# A minibinder for ubiquitin-related modifier 1

The target is the ubiquitin-related modifier 1 homolog from Parachela, possibly a single domain of it: MPPRDIRVEFAGGVELLFDNQKQLDIPISKFHDPSHPAKENLTYTVRDLLQLLKDRYLKQRLELFLQGDNVKPGILVVINDCDWELMGGPDYELEPGDRVVFISTLHGG

The starting design is an 86-residue minibinder: MRRRKRLTLRNLATFIRRILRALGLGPELAAFERLMREPGVTAENVYRFFREVVPKLRQDPDMHDAVDKLERIIETAYRRAERDAR

A model of the two together, with the target as the first chain:
Amino acid sequence: MPPRDIRVEFAGGVELLFDNQKQLDIPISKFHDPSHPAKENLTYTVRDLLQLLKDRYLKQRLELFLQGDNVKPGILVVINDCDWELMGGPDYELEPGDRVVFISTLHGG
Amino acid sequence: MRRRKRLTLRNLATFIRRILRALGLGPELAAFERLMREPGVTAENVYRFFREVVPKLRQDPDMHDAVDKLERIIETAYRRAERDAR
């Protein structure tokens, strides 16, 4: 069976930052950095996902999605139907088929 | 990590508290904190409180999709907590 993607979903205006896409399916292979093959990771975290979204998918207005290396205050992060803080937050290790949802609760997206 | 962490009453309540705070619903947050201080509070009490807040969340039409997702997430978490409490 092929590996399952990471499902990323956006709502509450976050999708505006990603070309109005409400859902991305991200294969684990997208996390590999071919310029640093010695850094092949056995696992990737939500922190790695935030960097990937910033570097490869975000279309505009970085300051509305991230504050430093963390999500902007007012954005809820839900991993497999659980608040990410219960899952280790940015240090949660992604598994194939995981669902990560970003929901903005602020106007101005 | 292969196993999902189970959602407990405390964890459900923490998530609802975060939602209310993020949306600036101060009076509702205060009412929720009063509910959580009562002895014998149950997951059903917490879920019912959230369901009564939903119409206020929908006052912002730009939030309809977000509220739909939150409602589904909270309902799923409630059903898991109710099943685990048996």

The target's site combines nonpolar strand residues (Ala11, Leu76, Val78, Ile103) with acids (Glu9, Asp81, Asp83, Glu85) and a loop bearing Thr105. The binder faces it mainly with helices 1 and 4. All structures and binding outcomes here are computed, not measured. Each variant makes one replacement in the baseline, the best design so far.

## 1. Position 22

Is there any binding penalty from p.Ala22Ser? None is predicted, and no bonus either. Ala22, in helix 1, rests against the target's Thr105 and hydrogen-bonds to it through the backbone. Serine also packs and bonds there, so its hydroxyl seems to add little. Alanine stays.

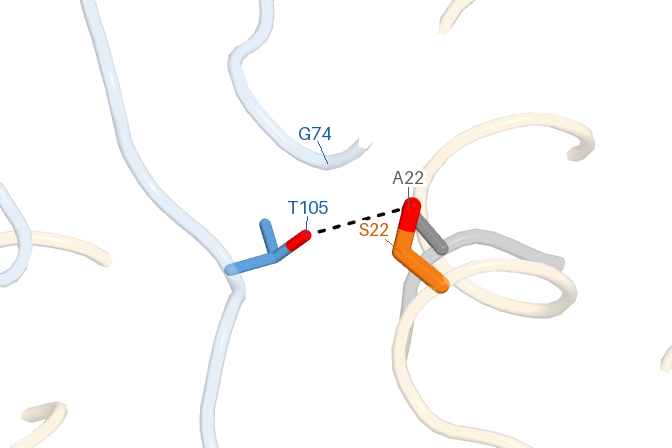
p.Ala22Ser beside the target's Gly74 and Thr105, with the old side chain gray, the new one orange and target residues blue. Here and below, any dashes link polar atoms that lie close in one sampled model; the text counts only contacts that most of the models share.

## 2. Position 15

How would you describe the impact of p.Phe15Asn on binding? Negligible, by prediction. Phe15, in helix 1, lies against the target's Val78 and Asp83, while the smaller, polar asparagine only grazes that patch. The ring apparently contributes little overall, though the baseline keeps it.

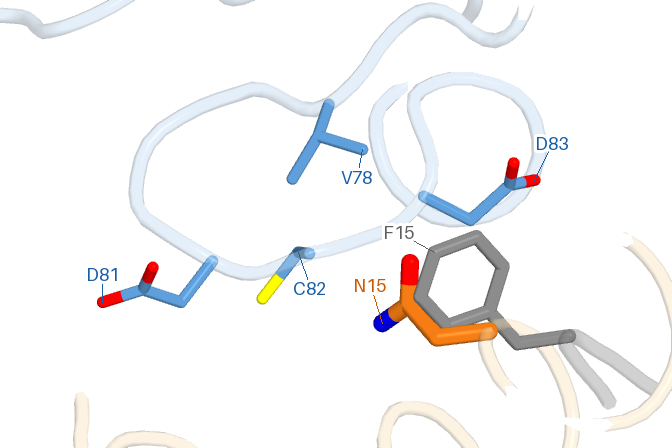
p.Phe15Asn with the target's Val78, Asp81, Cys82 and Asp83.

## 3. Position 11

Might p.Asn11Trp make this a weaker binder? Not weaker, just equivalent in the model. Asn11, in helix 1, touches the target's Leu86, and tryptophan reaches Asp83 as well. The broader contact brings no evident reward, so asparagine remains.

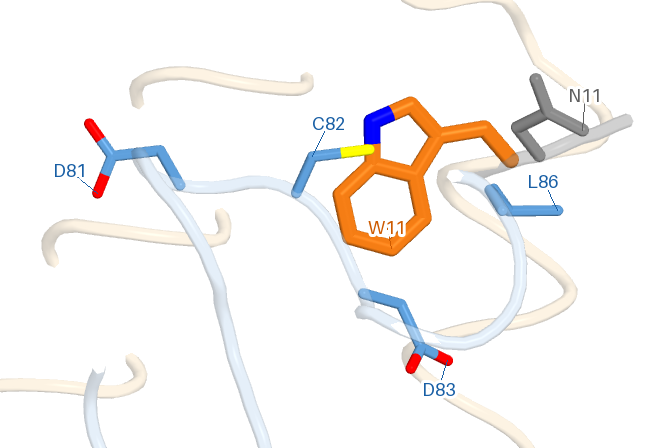
p.Asn11Trp near the target's Asp83 and Leu86.

## 4. Position 76

Does p.Thr76Ala carry a binding penalty? The prediction shows neither penalty nor bonus. Threonine and alanine at this helix 4 position both merely brush the target's Asp81, so there is probably little to lose. The baseline stands.

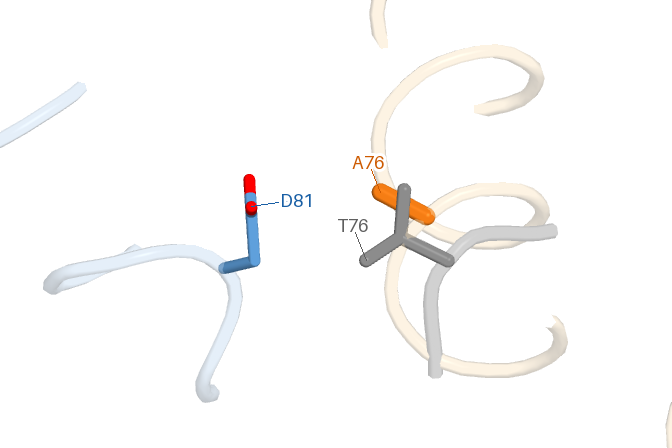
p.Thr76Ala opposite the target's Asp81.

## 5. Position 65

What impact does p.Asp65Tyr have on binding? Most likely a negligible one, as computed. Asp65, in helix 4, forms a salt bridge with the target's Lys22 but sits near its like-charged Glu15. Tyrosine gives up both interactions and leans on the target's Ala11 and Lys22, perhaps an even trade. Aspartate stays.

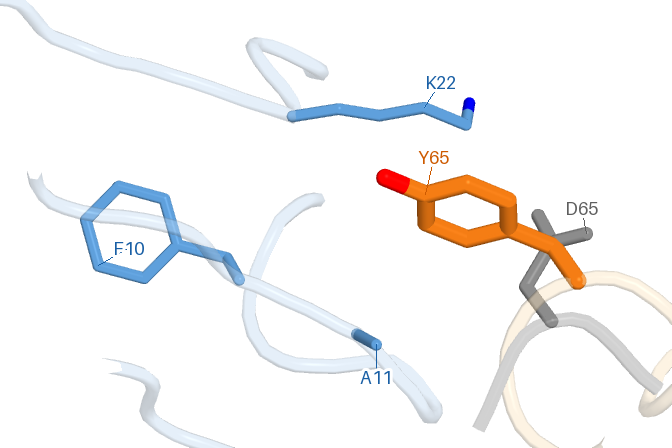
p.Asp65Tyr with the target's Phe10, Ala11 and Lys22.

## 6. Position 23

Could you tell me whether p.Leu23Phe weakens binding? It is predicted to strengthen it, in fact. Leucine and phenylalanine at this helix 1 position both pack against the target's Thr105, so no new partner explains the gain. The broad ring may simply cover the threonine better. Phe23 enters the baseline.

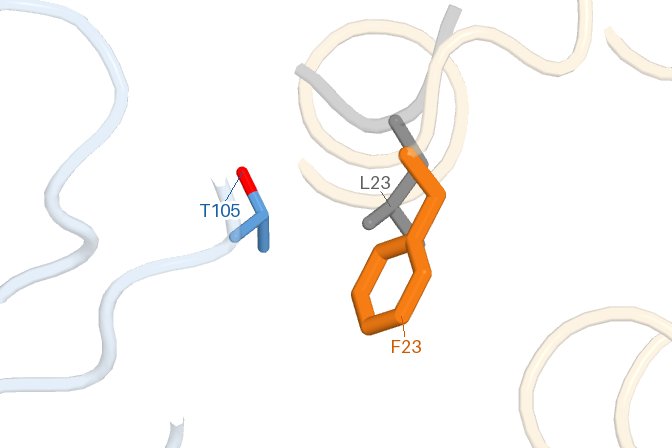
p.Leu23Phe beside the target's Thr105.

## 7. Position 22

Any binding penalty from p.Ala22Asn? None is expected, nor any bonus. Like alanine, asparagine touches and hydrogen-bonds to the target's Thr105. The binder's Asn11 also picks up bonds to the backbone of the target's Asp81 and Asp83, without apparent benefit. Alanine is retained.

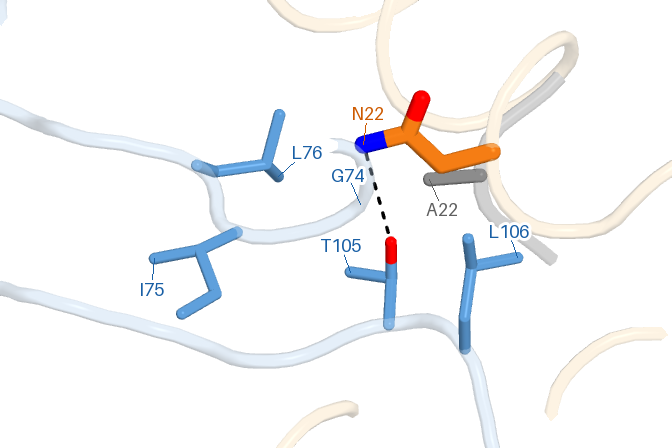
p.Ala22Asn near the target's Gly74, Thr105 and Leu106.

## 8. Position 23

How would you describe the effect of p.Phe23Asn? Negative for predicted binding. Asparagine trades the ring's packing on the target's Thr105 for a hydrogen bond to that residue's backbone. The binder shifts, and its Ala22 loses its own bond to Thr105. With phenylalanine ahead of both leucine and asparagine, a large nonpolar surface seems to matter here. Phe23 stays.

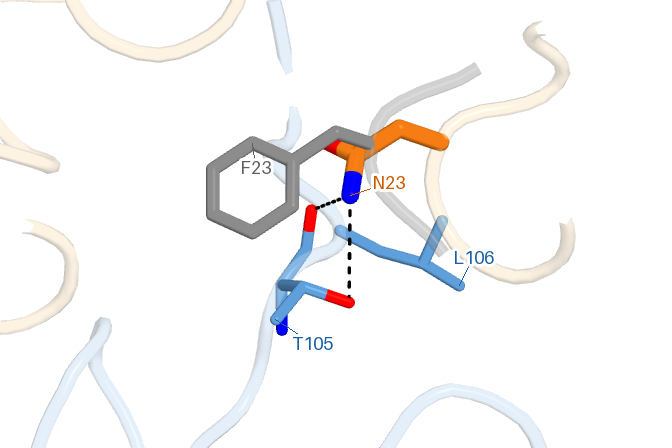
p.Phe23Asn with the target's Thr105 and Leu106.

## 9. Position 2

Would p.Arg2Lys make a weaker binder? Not weaker, just comparable in the prediction. Arg2, in the N-terminal loop, touches the target's Glu95 and forms a salt bridge with it, whereas lysine finds no lasting partner. That outlying ion pair appears to be worth little. The baseline is unchanged.

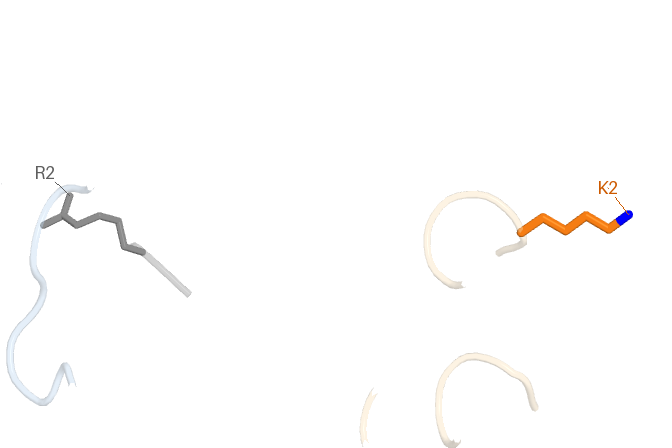
p.Arg2Lys, with the old binder laid onto the new pose and no target residue close enough to draw.

## 10. Position 1

Is there a binding cost to p.Met1Arg? No cost is computed, and no gain. Neither side chain at the tip of the chain stays in touch with the target, so the added charge presumably has nothing to act on. Methionine remains.

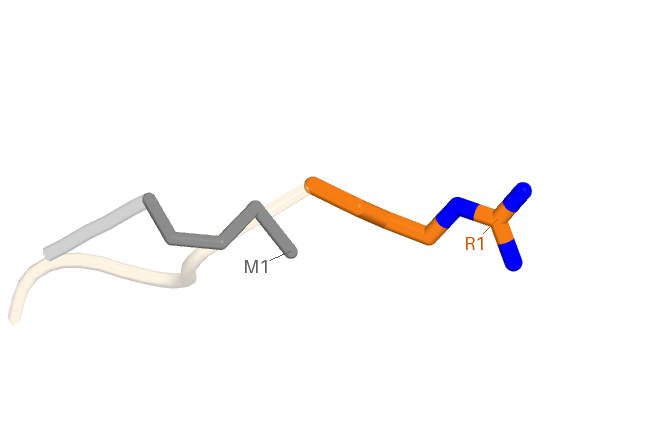
p.Met1Arg, with the old binder overlaid on the new pose and no target residue near enough to show.

## 11. Position 3

And the impact of p.Arg3Trp on binding? Negligible, the model suggests. Neither arginine nor tryptophan at this loop position holds a contact with the target, and a large ring can hardly help without a surface to cover. Arginine stays.

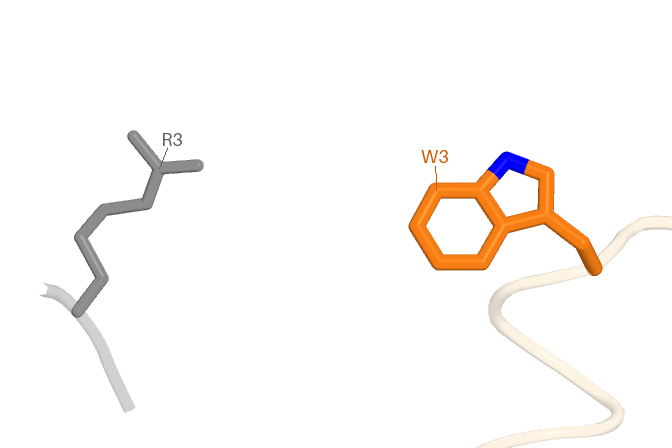
p.Arg3Trp, with the old binder superposed on the new pose and no target residue within drawing range.

## 12. Position 76

Do you suppose p.Thr76Arg weakens binding? Not weaker; the prediction is stronger. In this baseline Thr76 rests against the target's Asp81. Arginine keeps that contact and adds a salt bridge, and the binder's Arg80 now pairs with Asp81 too. Since alanine made no difference here, positive charge probably supplies the gain, despite the target's like-charged Arg99 nearby. Arg76 joins the baseline.

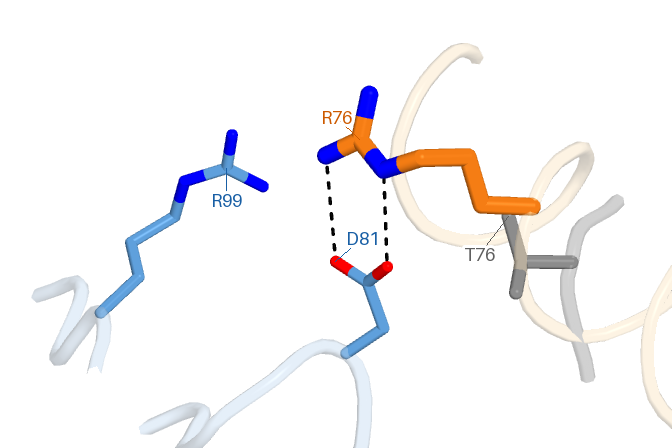
p.Thr76Arg with the target's Asp81 and Arg99.

## 13. Position 11

Any binding penalty from p.Asn11Trp on the present baseline? Yes, a predicted penalty. Asn11 now touches the target's Cys82 and Leu86 and hydrogen-bonds to the backbone of its Asp83. Tryptophan keeps the packing but loses the bond. The starting design lacked that bond, which may be why the same replacement was harmless there. Asparagine is kept.

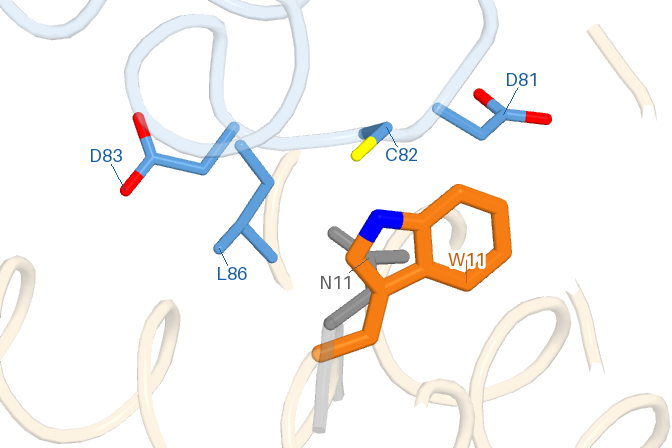
p.Asn11Trp beside the target's Cys82, Asp83 and Leu86.

## 14. Position 69

How would you describe the impact of p.Lys69Asp? Strongly negative for modelled binding. Lys69, in helix 4, forms a salt bridge with the target's Glu9 while lying across its Ala11, Val101 and Ile103. Aspartate retains only the Ala11 contact, the binder moves, and its Asp65 parts from the target's Lys22. Reversed charge and shorter reach probably both hurt, though this variant cannot separate them. Lysine stays.

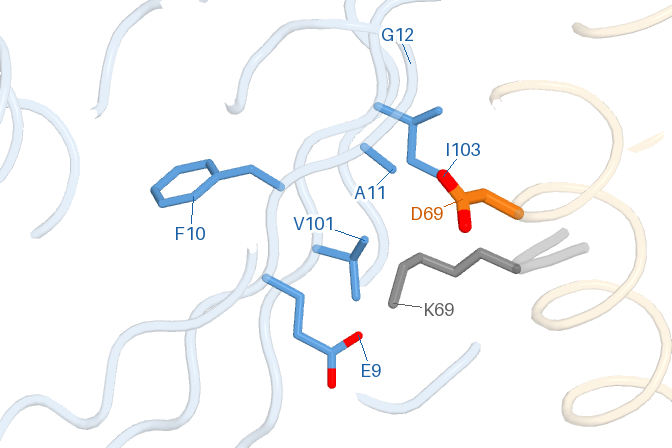
p.Lys69Asp with the target's Glu9, Ala11, Val101 and Ile103.

## 15. Position 65

Might p.Asp65Tyr weaken the present baseline? Not weaker, just equivalent again in the prediction. Tyrosine once more exchanges the salt bridge to the target's Lys22 for packing against that lysine and Ala11. Either kind of contact seems to serve, and aspartate remains.

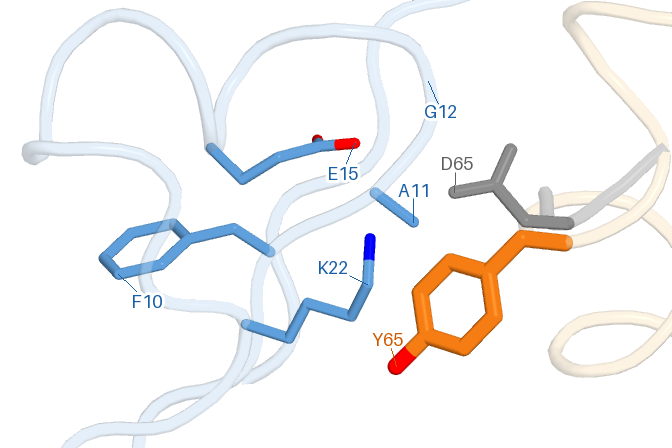
p.Asp65Tyr near the target's Ala11, Glu15 and Lys22.

## 16. Position 15

Does p.Phe15Leu bring a binding penalty? None; it brings a large predicted bonus. In this baseline phenylalanine touches only the target's Val78, while leucine reaches both Val78 and Asp83. Elsewhere, the binder's Arg10 settles against the target's Leu86, and other small contacts come and go.

These changes hardly explain so large a gain. Since asparagine only matched phenylalanine earlier, shrinking alone seems insufficient; leucine may succeed by being both compact and nonpolar. Leu15 is carried forward.

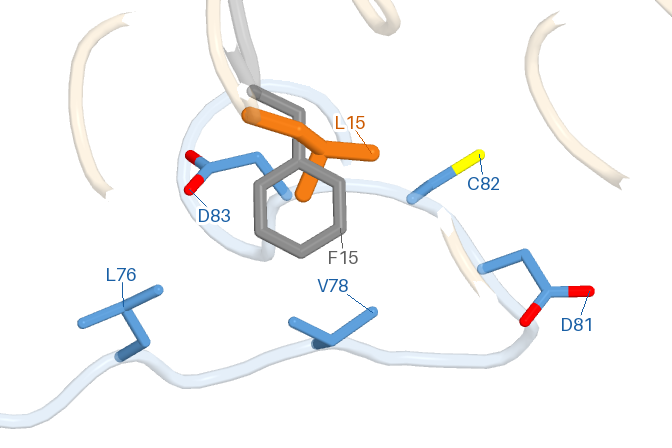
p.Phe15Leu with the target's Leu76, Val78 and Asp83.

## 17. Position 51

What effect does p.Arg51Leu have on binding? Most likely none of note, as computed. This position lies in helix 3, where neither side chain makes lasting contact with the target, so removing the charge presumably leaves the interface alone. Arginine stays.

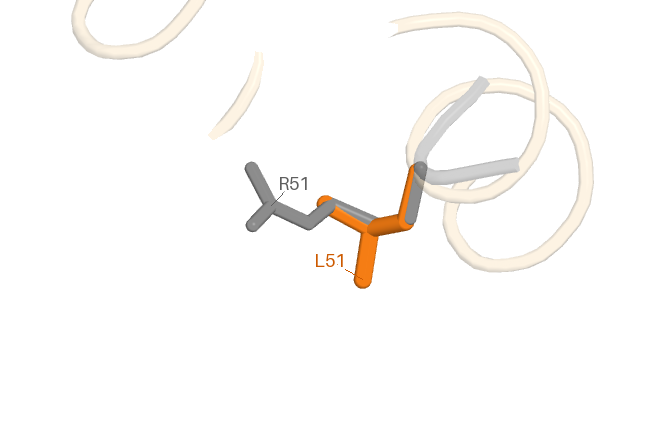
p.Arg51Leu, with no target residue close enough to draw.

## 18. Position 10

Could p.Arg10Ala make this a weaker binder? Not weaker, just level in the model. Arg10, in helix 1, lies against the target's Leu86, which alanine scarcely reaches. That contact therefore looks dispensable, and an unlikely source of the gain with Leu15. The baseline keeps arginine.

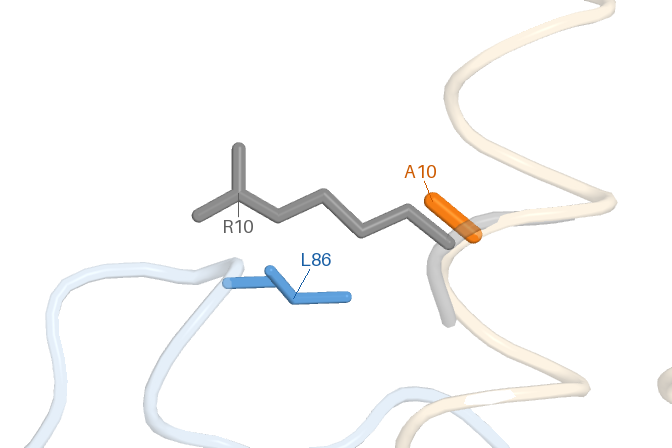
p.Arg10Ala beside the target's Leu86.

## 19. Position 80

Any binding penalty from p.Arg80Met? None is predicted, and no bonus either. The binder's Arg80, in helix 4, now hydrogen-bonds to the backbone of the target's Asn80, while methionine makes no persistent contact. The bond appears to add little, perhaps because water competes for it. Arginine remains.

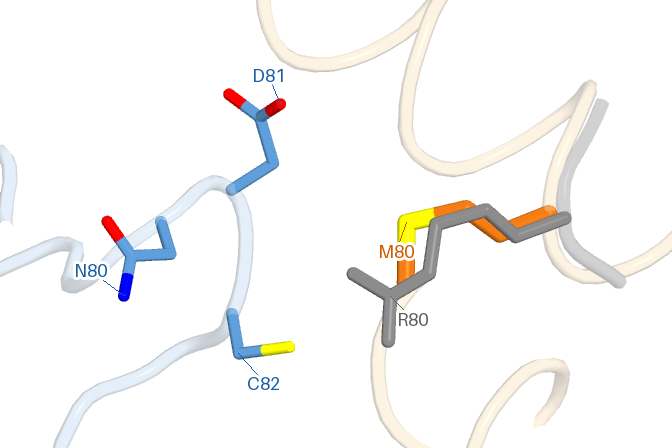
p.Arg80Met with the target's Asn80, Asp81 and Cys82.

## What this target wants

The best design combines p.Leu23Phe, p.Thr76Arg and p.Phe15Leu. It is predicted to bind far better than the start, with a confidently modelled interface.

Its sequence is: MRRRKRLTLRNLATLIRRILRAFGLGPELAAFERLMREPGVTAENVYRFFREVVPKLRQDPDMHDAVDKLERIIERAYRRAERDAR

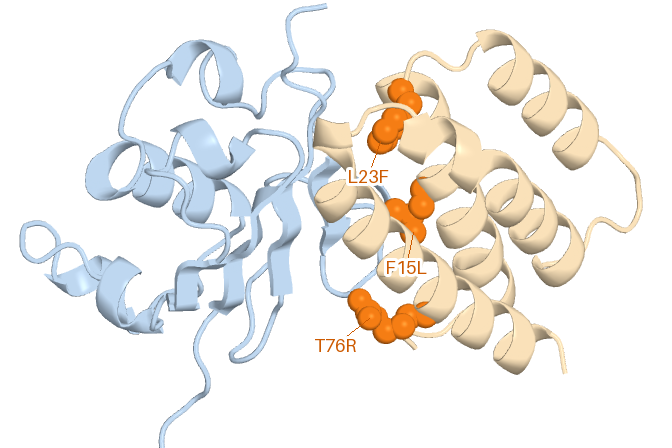
The final complex, with the target pale blue, the binder pale orange and the side chains that differ from the start as orange spheres.

On binder helix 1, the predictions favor a compact nonpolar leucine at position 15 against the target's Val78, an aromatic ring at 23 against its Thr105, and an asparagine at 11 that can bond to the backbone around its Asp83. On helix 4, they favor long, positive side chains: Lys69 for the target's Glu9 and adjoining nonpolar surface, and Arg76 for its Asp81.

The binder's Arg18 also pairs with the target's Asp83 and Glu85, and the binder's Leu70 and Ile73 cover the target's Ile103 and Val78, but no variant tests them. Binder positions 1, 2, 3, 10, 22, 51, 65 and 80 tolerate the replacements tried, without predicted gain.

Above all, the predictions argue against a short acidic side chain at binder position 69. They also disfavor a small polar one at 23, and tryptophan at 11 once asparagine there bonds to the target's backbone.